Design review of a nanobody against a Bradyrhizobium cupin

The starting design is a 112-residue nanobody directed at a cupin domain-containing protein from an unclassified Bradyrhizobium. All structures and effects on binding here are a prediction model's presumably reasonable guesses, not measurements.

Target sequence: MQQAVRDSSRIYEVERRSYYAARPGFRIAEMQISPTQCVPWHHHNEVQDTFYVISGKIRVTTRDPDEEVCLSVGQTYAVRPGRPHRVTNAGDSSAVFLVLQGLGDYDFVGLS

Starting nanobody, numbered sequentially along the chain: EVQLVESGGGLVQAGGSLRLSCVASGIDIDEDEVAWYRQPPGNERDWVATIVLEFIEYADSVKGRFTVSRDNAKNTLYLQMNSLEPEDTATYYCWDEDRNIWGQGTLVTVSS

Folding the sequences together gives this model.
């Protein structure tokens, strides 16, 4: 059983995270989530999130407008600053994806 | 009770070296994104370096001269500064980005 590792915001848990860039205004993280883990509803004030699936499948659900996009290996999706979204695992095995974040100051604004 | 405390600053001649420490108490920083910033007199804070897990990234102005390391057993982050220049004069701060906690700073003065 893979032990959960907390995300950088300490709000949710993932199986694994690692980084390819981490400097002011720009971040590239690799995330691994189990079928039951998720990135909860949130938005960012300045950064765009861009997702790129490495393995497995993820589901990005948004508001303003309400959309749901399933992504498989090699597919991408971008969420503009301020747009609420949630990321869930769309399969029955671990999903691995990149999150490219920028440009701008990173924050994580959770929703109730 | 939760704090970061920098130490090791002082007066050094150009070309010299200093090693700064950032000791965390009340929290465990080993999985956190932690950064060094510096504030030159009369100027804004400038990013110096970031460490998160095994990943380290440096500002161009210090790359090759400064080295970040972490001792997780001591809950301490280090900044080794070599080949110091007068423009490195600043108050140096460590910052745990995940928790938004800054240290109080340690002054480094590099004389010509």
């Amino acid at each position: 059983m893979q032990q959960a590792v907390r995300d950088s915001s300490r709000i949710y848990e993932v199986e694994r995270r690692s980084y390819y860039a981490a400097r002011p205004g720009f971040r590239i993280a690799e995330m691994q989530i189990s079928p039951t883990q998720c990135v909860p509803w949130h938005h960012h004030n300045e950064v765009q999130d861009t997702f790129y699936v490495i393995s497995g499948k993820i589901r990005v659900t948004t508001r303003d407008p309400d959309e749901e996009v399933c992504l498989s290996v090699g597919q991408t999706y971008a969420v503009r600053p301020g747009r609420p979204h949630r990321v869930t695992n769309a399969g029955d095995s671990s999903a691995v994806f990149l999150v490219l974040q920028g440009l701008g100051d990173y924050d994580f604004v959770g929703l109730s | 009770e939760v704090q970061l405390v920098e130490s090791g600053g002082g007066l050094v001649q150009a070309g010299g070296s200093l090693r700064l420490s950032c000791v965390a108490s009340g929290i465990d920083i080993d999985e956190d994104e932690v950064a060094w910033y510096r504030q030159p007199p009369g100027n804004e804070r400038d990013w110096v370096a970031t460490i998160v897990l095994e990943f380290i990234e440096y500002a161009d102005s210090v790359k090759g001269r400064f080295t970040v390391s972490r001792d997780n057993a001591k809950n301490t982050l280090y900044l080794q500064m070599n080949s110091l220049e007068p423009e490195d004069t600043a108050t140096y701060y460590c910052w745990d980005e995940d928790r938004n906690i800054w240290g109080q700073g340690t002054l480094v003065t590099v004389s010509s």

The nanobody's CDR2 lies along a target strand, with Thr50 on target Ala22, Val52 on Tyr19, Leu53 by Arg17 and Phe55 across Tyr19 to Ala22. Glu57 hydrogen-bonds to the Ala22 backbone and forms a salt bridge with Arg23, while framework Trp47 rests on Arg23 and Pro24. In CDR1, Asp32 and Glu33 pair with target Arg10 and Arg27. Arg99 in CDR3 sits near the like-charged Arg10. All mutations below are in the nanobody.

(1) Glu97Lys changes a CDR3 residue with no steady target contact. The mutation is predicted to stabilize the complex and enters the working design. Lys97 packs against target Arg6. Since both are positive, any benefit probably comes from the lysine's long hydrocarbon stem rather than charge pairing.

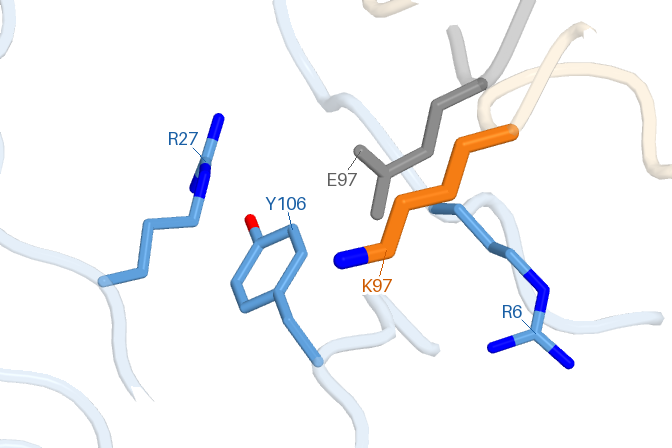
Glu97Lys with target Arg6, Arg27 and Tyr106, showing the old side chain in gray, the new in orange and the target in blue. These views use one predicted model apiece and draw its polar contacts as dashes; the description keeps to bonds found in a majority of the models.

(2) Lys97Phe replaces the lysine lying against target Arg6. Predicted binding diminishes sharply, so Lys97 stays. The model cannot place this candidate reliably; a rigid ring may not fit where a flexible chain does.

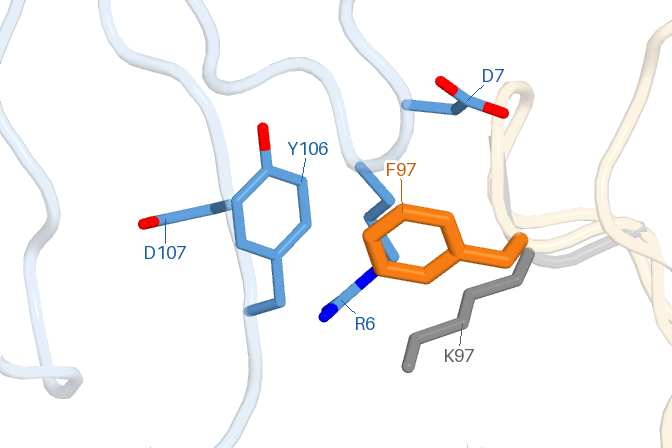
Lys97Phe overlaid on the earlier pose, with target Arg6, Asp7, Tyr106 and Asp107.

(3) Val52Ile, Leu53Met and Glu57Phe alter CDR2, where valine touches target Tyr19, leucine grazes Arg17 and Tyr19, and glutamate binds Ala22 and Arg23. Together they are predicted to boost binding, and all are kept. Ile52 stays on Tyr19, Met53 packs against Arg17 and Tyr19, and Phe57 covers Tyr19 to Ala22. Phe55 gains Ser18 but leaves Tyr20, and Thr50 loses its packing and backbone hydrogen bond at Ala22. Broader nonpolar coverage seems to outweigh the lost polar bonds, though no single mutation can be credited.

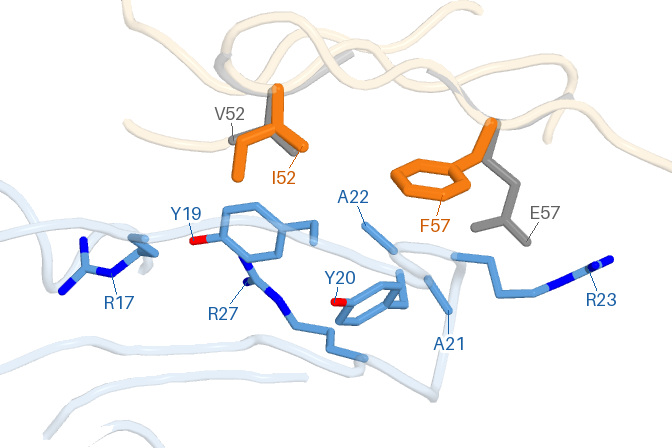
Glu57Phe and Val52Ile with target Arg17, Tyr19 to Arg23, and Arg27.

(4) Arg99Lys exchanges the positive residue near target Arg10 for another. Predicted binding is essentially unchanged, and the working design keeps Arg99. The lysine makes no steady contact, suggesting that this close approach of charges costs little.

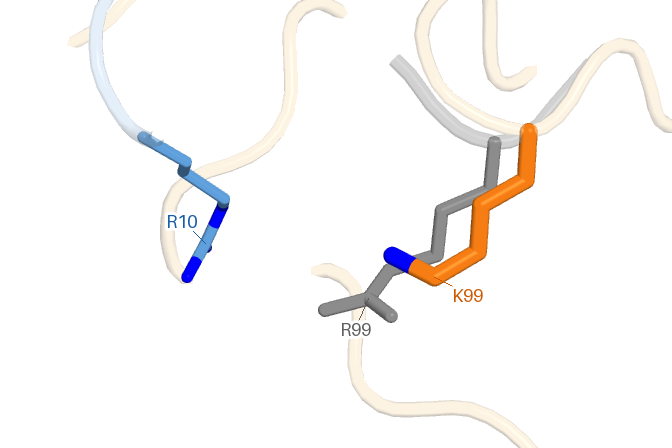
Arg99Lys with target Arg10.

(5) Val34Met, Arg99Lys and Asn100Asp change a CDR1 residue with no steady contact, the arginine near target Arg10 and an asparagine brushing Arg6. This candidate is predicted to stabilize the complex and becomes the working design. Asp100 packs on Arg6 and forms a salt bridge, Met34 makes no steady contact, and Lys99 lies near Arg10. The new charge pair is the likeliest explanation, as Arg99Lys alone was neutral, but Met34 could contribute indirectly.

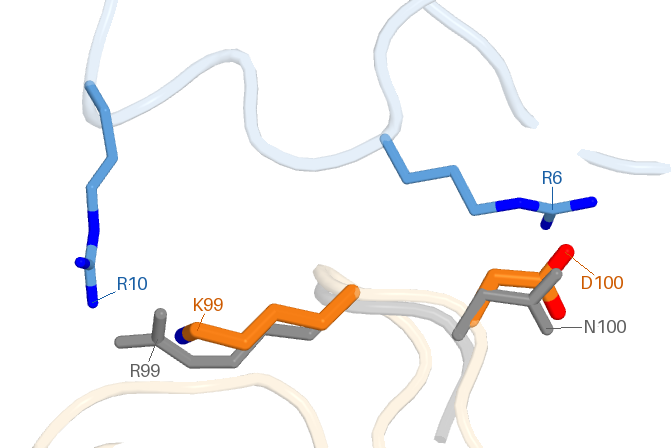
Arg99Lys and Asn100Asp with target Arg6 and Arg10.

(6) Asp30Glu lengthens a CDR1 acid that only skims target Arg10. The complex is predicted to be about as stable as before, and Asp30 remains. Glu30 finds no steady partner. Asp100 also loses its salt bridge with Arg6, a caution against resting too much on that bond.

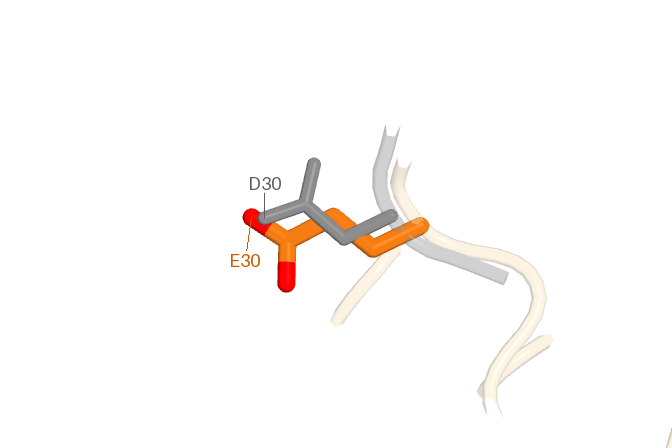
Asp30Glu, with no target residue close enough to draw.

(7) Ile52Leu, Phe55Lys and Lys99Tyr replace the isoleucine on target Tyr19, the ring on Ser18 and Tyr19, and the lysine near Arg10. The set is predicted to destabilize the complex greatly and is dropped. Leu52 still meets Tyr19, but Lys55 hardly reaches it and Tyr99 has no steady contact. A new hydrogen bond from the nanobody's Tyr58 backbone to Arg23 apparently cannot offset the thinner packing.

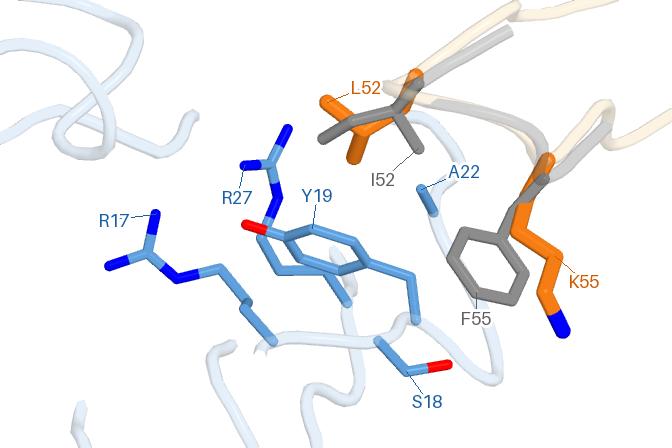
Ile52Leu and Phe55Lys with target Arg17, Ser18, Tyr19, Ala22 and Arg27.

(8) Phe57Leu shrinks the side chain covering target Tyr19 to Ala22. A large loss of binding is predicted, so Phe57 stays. No dependable pose emerges. Leucine is also nonpolar, which suggests that the ring's breadth and flatness matter in this arrangement of CDR2.

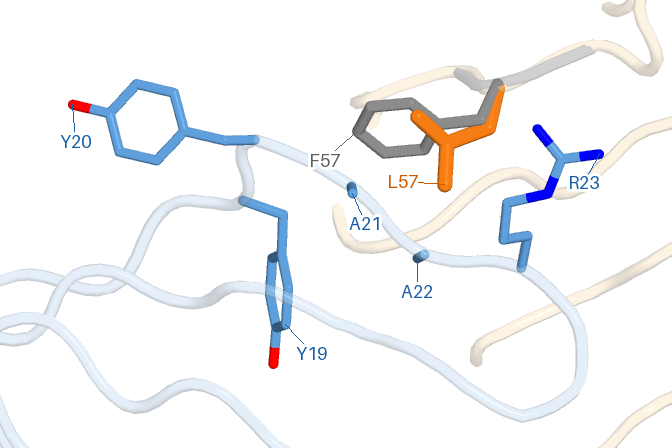
Phe57Leu overlaid on the earlier pose, with target Tyr19 to Arg23.

(9) Phe55Arg, Lys97Glu and Lys99Tyr replace the ring on target Ser18 and Tyr19 and the lysines now near Arg6 and Arg10. Predicted stability falls steeply, and none is kept. Arg55 hydrogen-bonds to the Tyr19 backbone, Glu97 pairs with Arg6 but approaches the negative Asp7, and Tyr99 grazes Arg10. Met53 loses Arg17. The added polar bonds seem a poor trade for CDR2 packing.

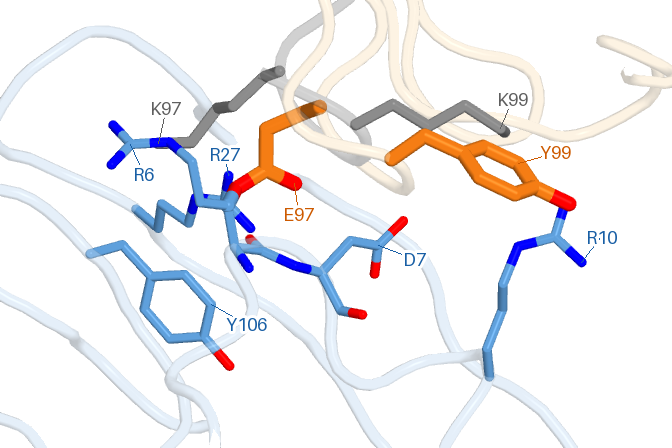
Lys97Glu and Lys99Tyr with target Arg6, Asp7, Arg10, Arg27 and Tyr106.

(10) Asp32Tyr, Thr50Ser and Asp98Glu change the acid paired with target Arg10, a threonine skimming Ala22 and a CDR3 acid lying against Asp7. The combination is predicted to diminish binding greatly and is set aside. Tyr32 packs on Arg10, Ser50 still skims Ala22, and Glu98 takes over the Arg10 salt bridge while staying near Asp7. Lys99 is no longer near Arg10. These contacts do not readily explain the drop, though the original Asp32 pairing may be hard to replace.

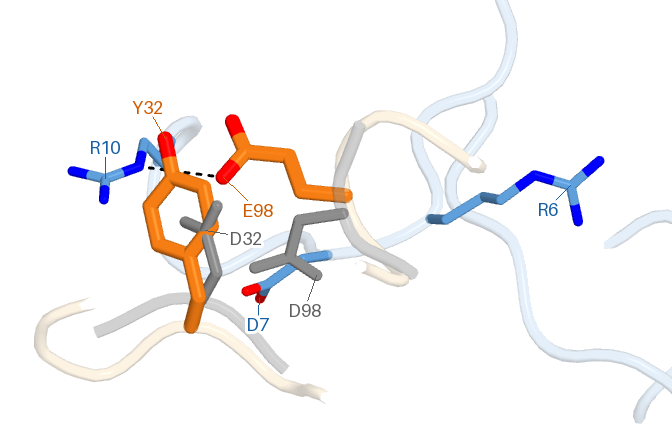
Asp98Glu and Asp32Tyr with target Arg6, Asp7 and Arg10.

(11) Ile52Pro, Phe55Ser and Asp100Thr replace residues on target Tyr19, on Ser18 and Tyr19, and paired with Arg6, respectively. The complex is predicted to be strongly destabilized, and the working design stands. The binding pose is uncertain. Serine offers little packing surface, threonine lacks the charge, and proline may distort CDR2.

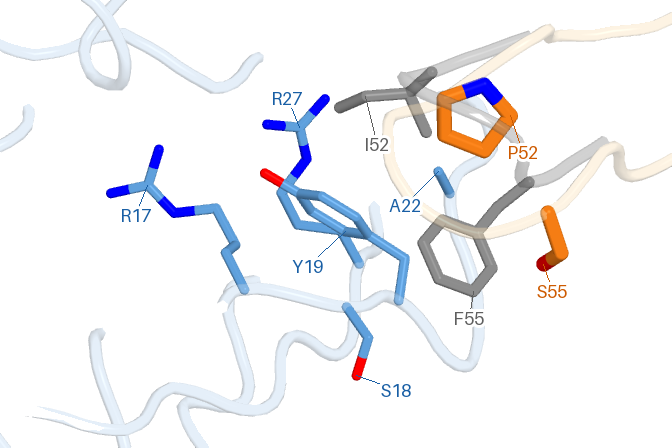
Ile52Pro and Phe55Ser overlaid on the earlier pose, with target Arg17, Ser18, Tyr19, Ala22 and Arg27.

(12) Ile52Leu, now alone, moves a branch in the side chain touching target Tyr19. It is predicted to diminish binding, so Ile52 is retained. Leu52 keeps that contact, but neighboring Met53 loses Arg17. Branching close to the backbone, as in isoleucine and the original valine, may help position the loop.

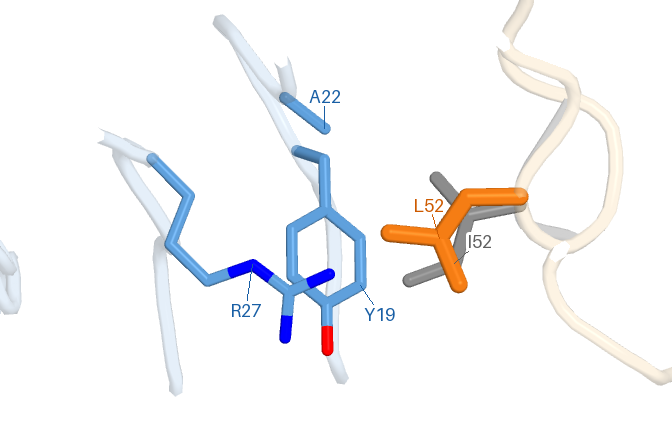
Ile52Leu with target Tyr19, Ala22 and Arg27.

(13) Glu33Thr, Phe55Ala and Asp98Asn remove the acid paired with target Arg27, the ring on Ser18 and Tyr19, and the charge beside Asp7. Binding is predicted to fall substantially, and the mutations are discarded. The model settles on no trustworthy placement. Any relief of repulsion at Asp7 is probably outweighed by losing the ring, the salt bridge or both.

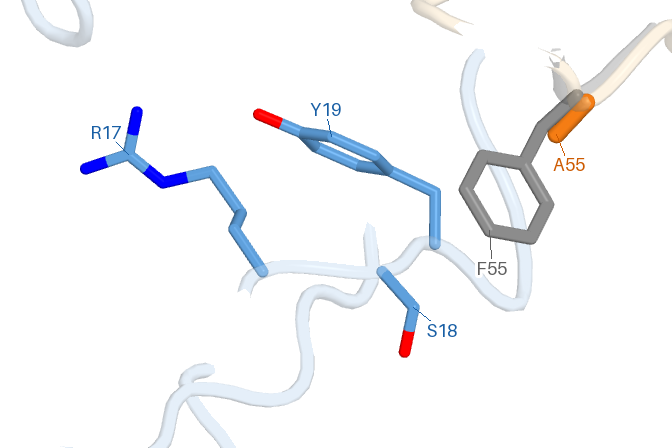
Phe55Ala overlaid on the earlier pose, with target Arg17, Ser18 and Tyr19.

(14) Glu31Leu, Phe55Ser and Asp98Ser change a CDR1 acid without steady contact, the ring on target Ser18 and Tyr19, and the acid against Asp7. A far less stable complex is predicted, so the working design is unchanged. With no reliable pose to inspect, the lost ring is a plausible but unproven cause.

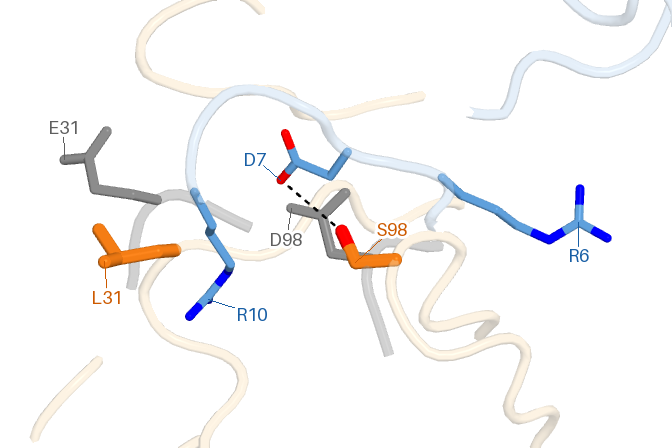
Asp98Ser and Glu31Leu with target Arg6, Asp7 and Arg10.

(15) Phe55Ile, Phe57Met and Asp98Thr replace both rings along target Ser18 to Ala22 and the acid against Asp7. This is predicted to destabilize the complex severely and is not adopted. The nanobody's placement is unresolved. As in candidate 8, nonpolar character alone seems not to substitute for an aromatic face.

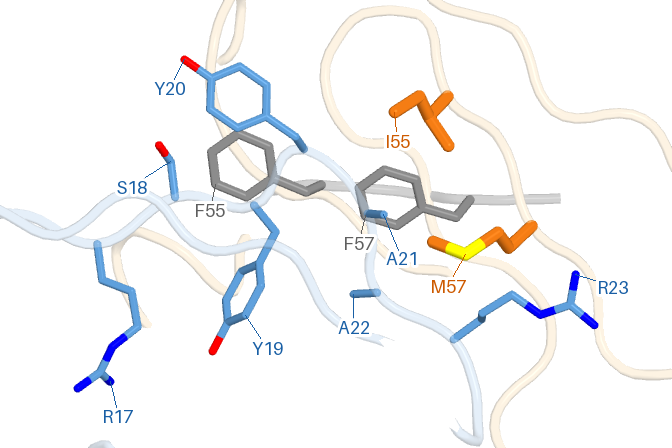
Phe57Met and Phe55Ile with target Arg17 to Arg23.

(16) Thr50Ser, Ile52Thr and Asp100Ala alter residues that graze target Ala22, pack on Tyr19 and pair with Arg6. The prediction is much diminished binding, and none is carried forward. No convincing pose results. Threonine keeps isoleucine's branching but is smaller and polar, while alanine cannot form a salt bridge, so either loss may contribute.

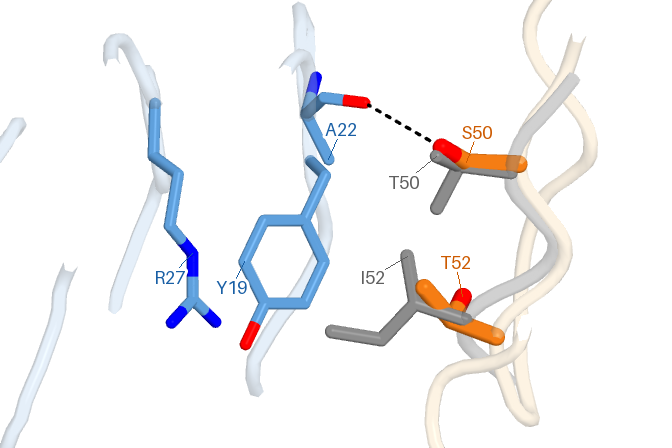
Ile52Thr and Thr50Ser with target Tyr19, Ala22 and Arg27.

The best design overall is candidate 5, carrying Val34Met, Val52Ile, Leu53Met, Glu57Phe, Glu97Lys, Arg99Lys and Asn100Asp. It is predicted to bind far better than the start, with a confidently modelled interface.

Final nanobody: EVQLVESGGGLVQAGGSLRLSCVASGIDIDEDEMAWYRQPPGNERDWVATIIMEFIFYADSVKGRFTVSRDNAKNTLYLQMNSLEPEDTATYYCWDKDKDIWGQGTLVTVSS

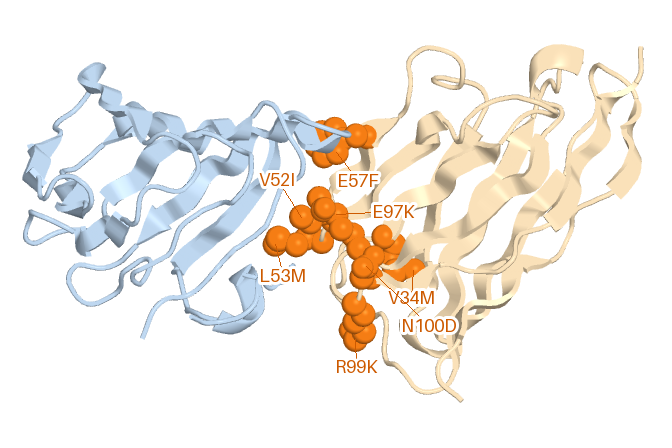
The final complex, with the target pale blue, the nanobody pale orange and side chains that differ from the start as orange spheres.

The predictions favor broad, well-fitted packing on the target strand from Arg17 to Ala22, centered on Tyr19. The nanobody supplies this through Ile52, a flexible Met53 and aromatic rings at 55 and 57, with Trp47 on target Arg23 and Pro24. Single mutations support isoleucine over leucine at 52 and phenylalanine over leucine at 57. Every candidate lacking Phe55 is predicted to bind far worse, though each carries other mutations too.

Around this patch, the predictions favor keeping the nanobody's acidic Asp32, Glu33 and Asp100 opposite target Arg10, Arg27 and Arg6, although none is tested alone. Position 97 prefers lysine, and the like charges at 98 and 99 appear tolerated. They argue against phenylalanine at 97, smaller or polar replacements for the CDR2 packing residues, and giving up that packing to gain a hydrogen bond or salt bridge.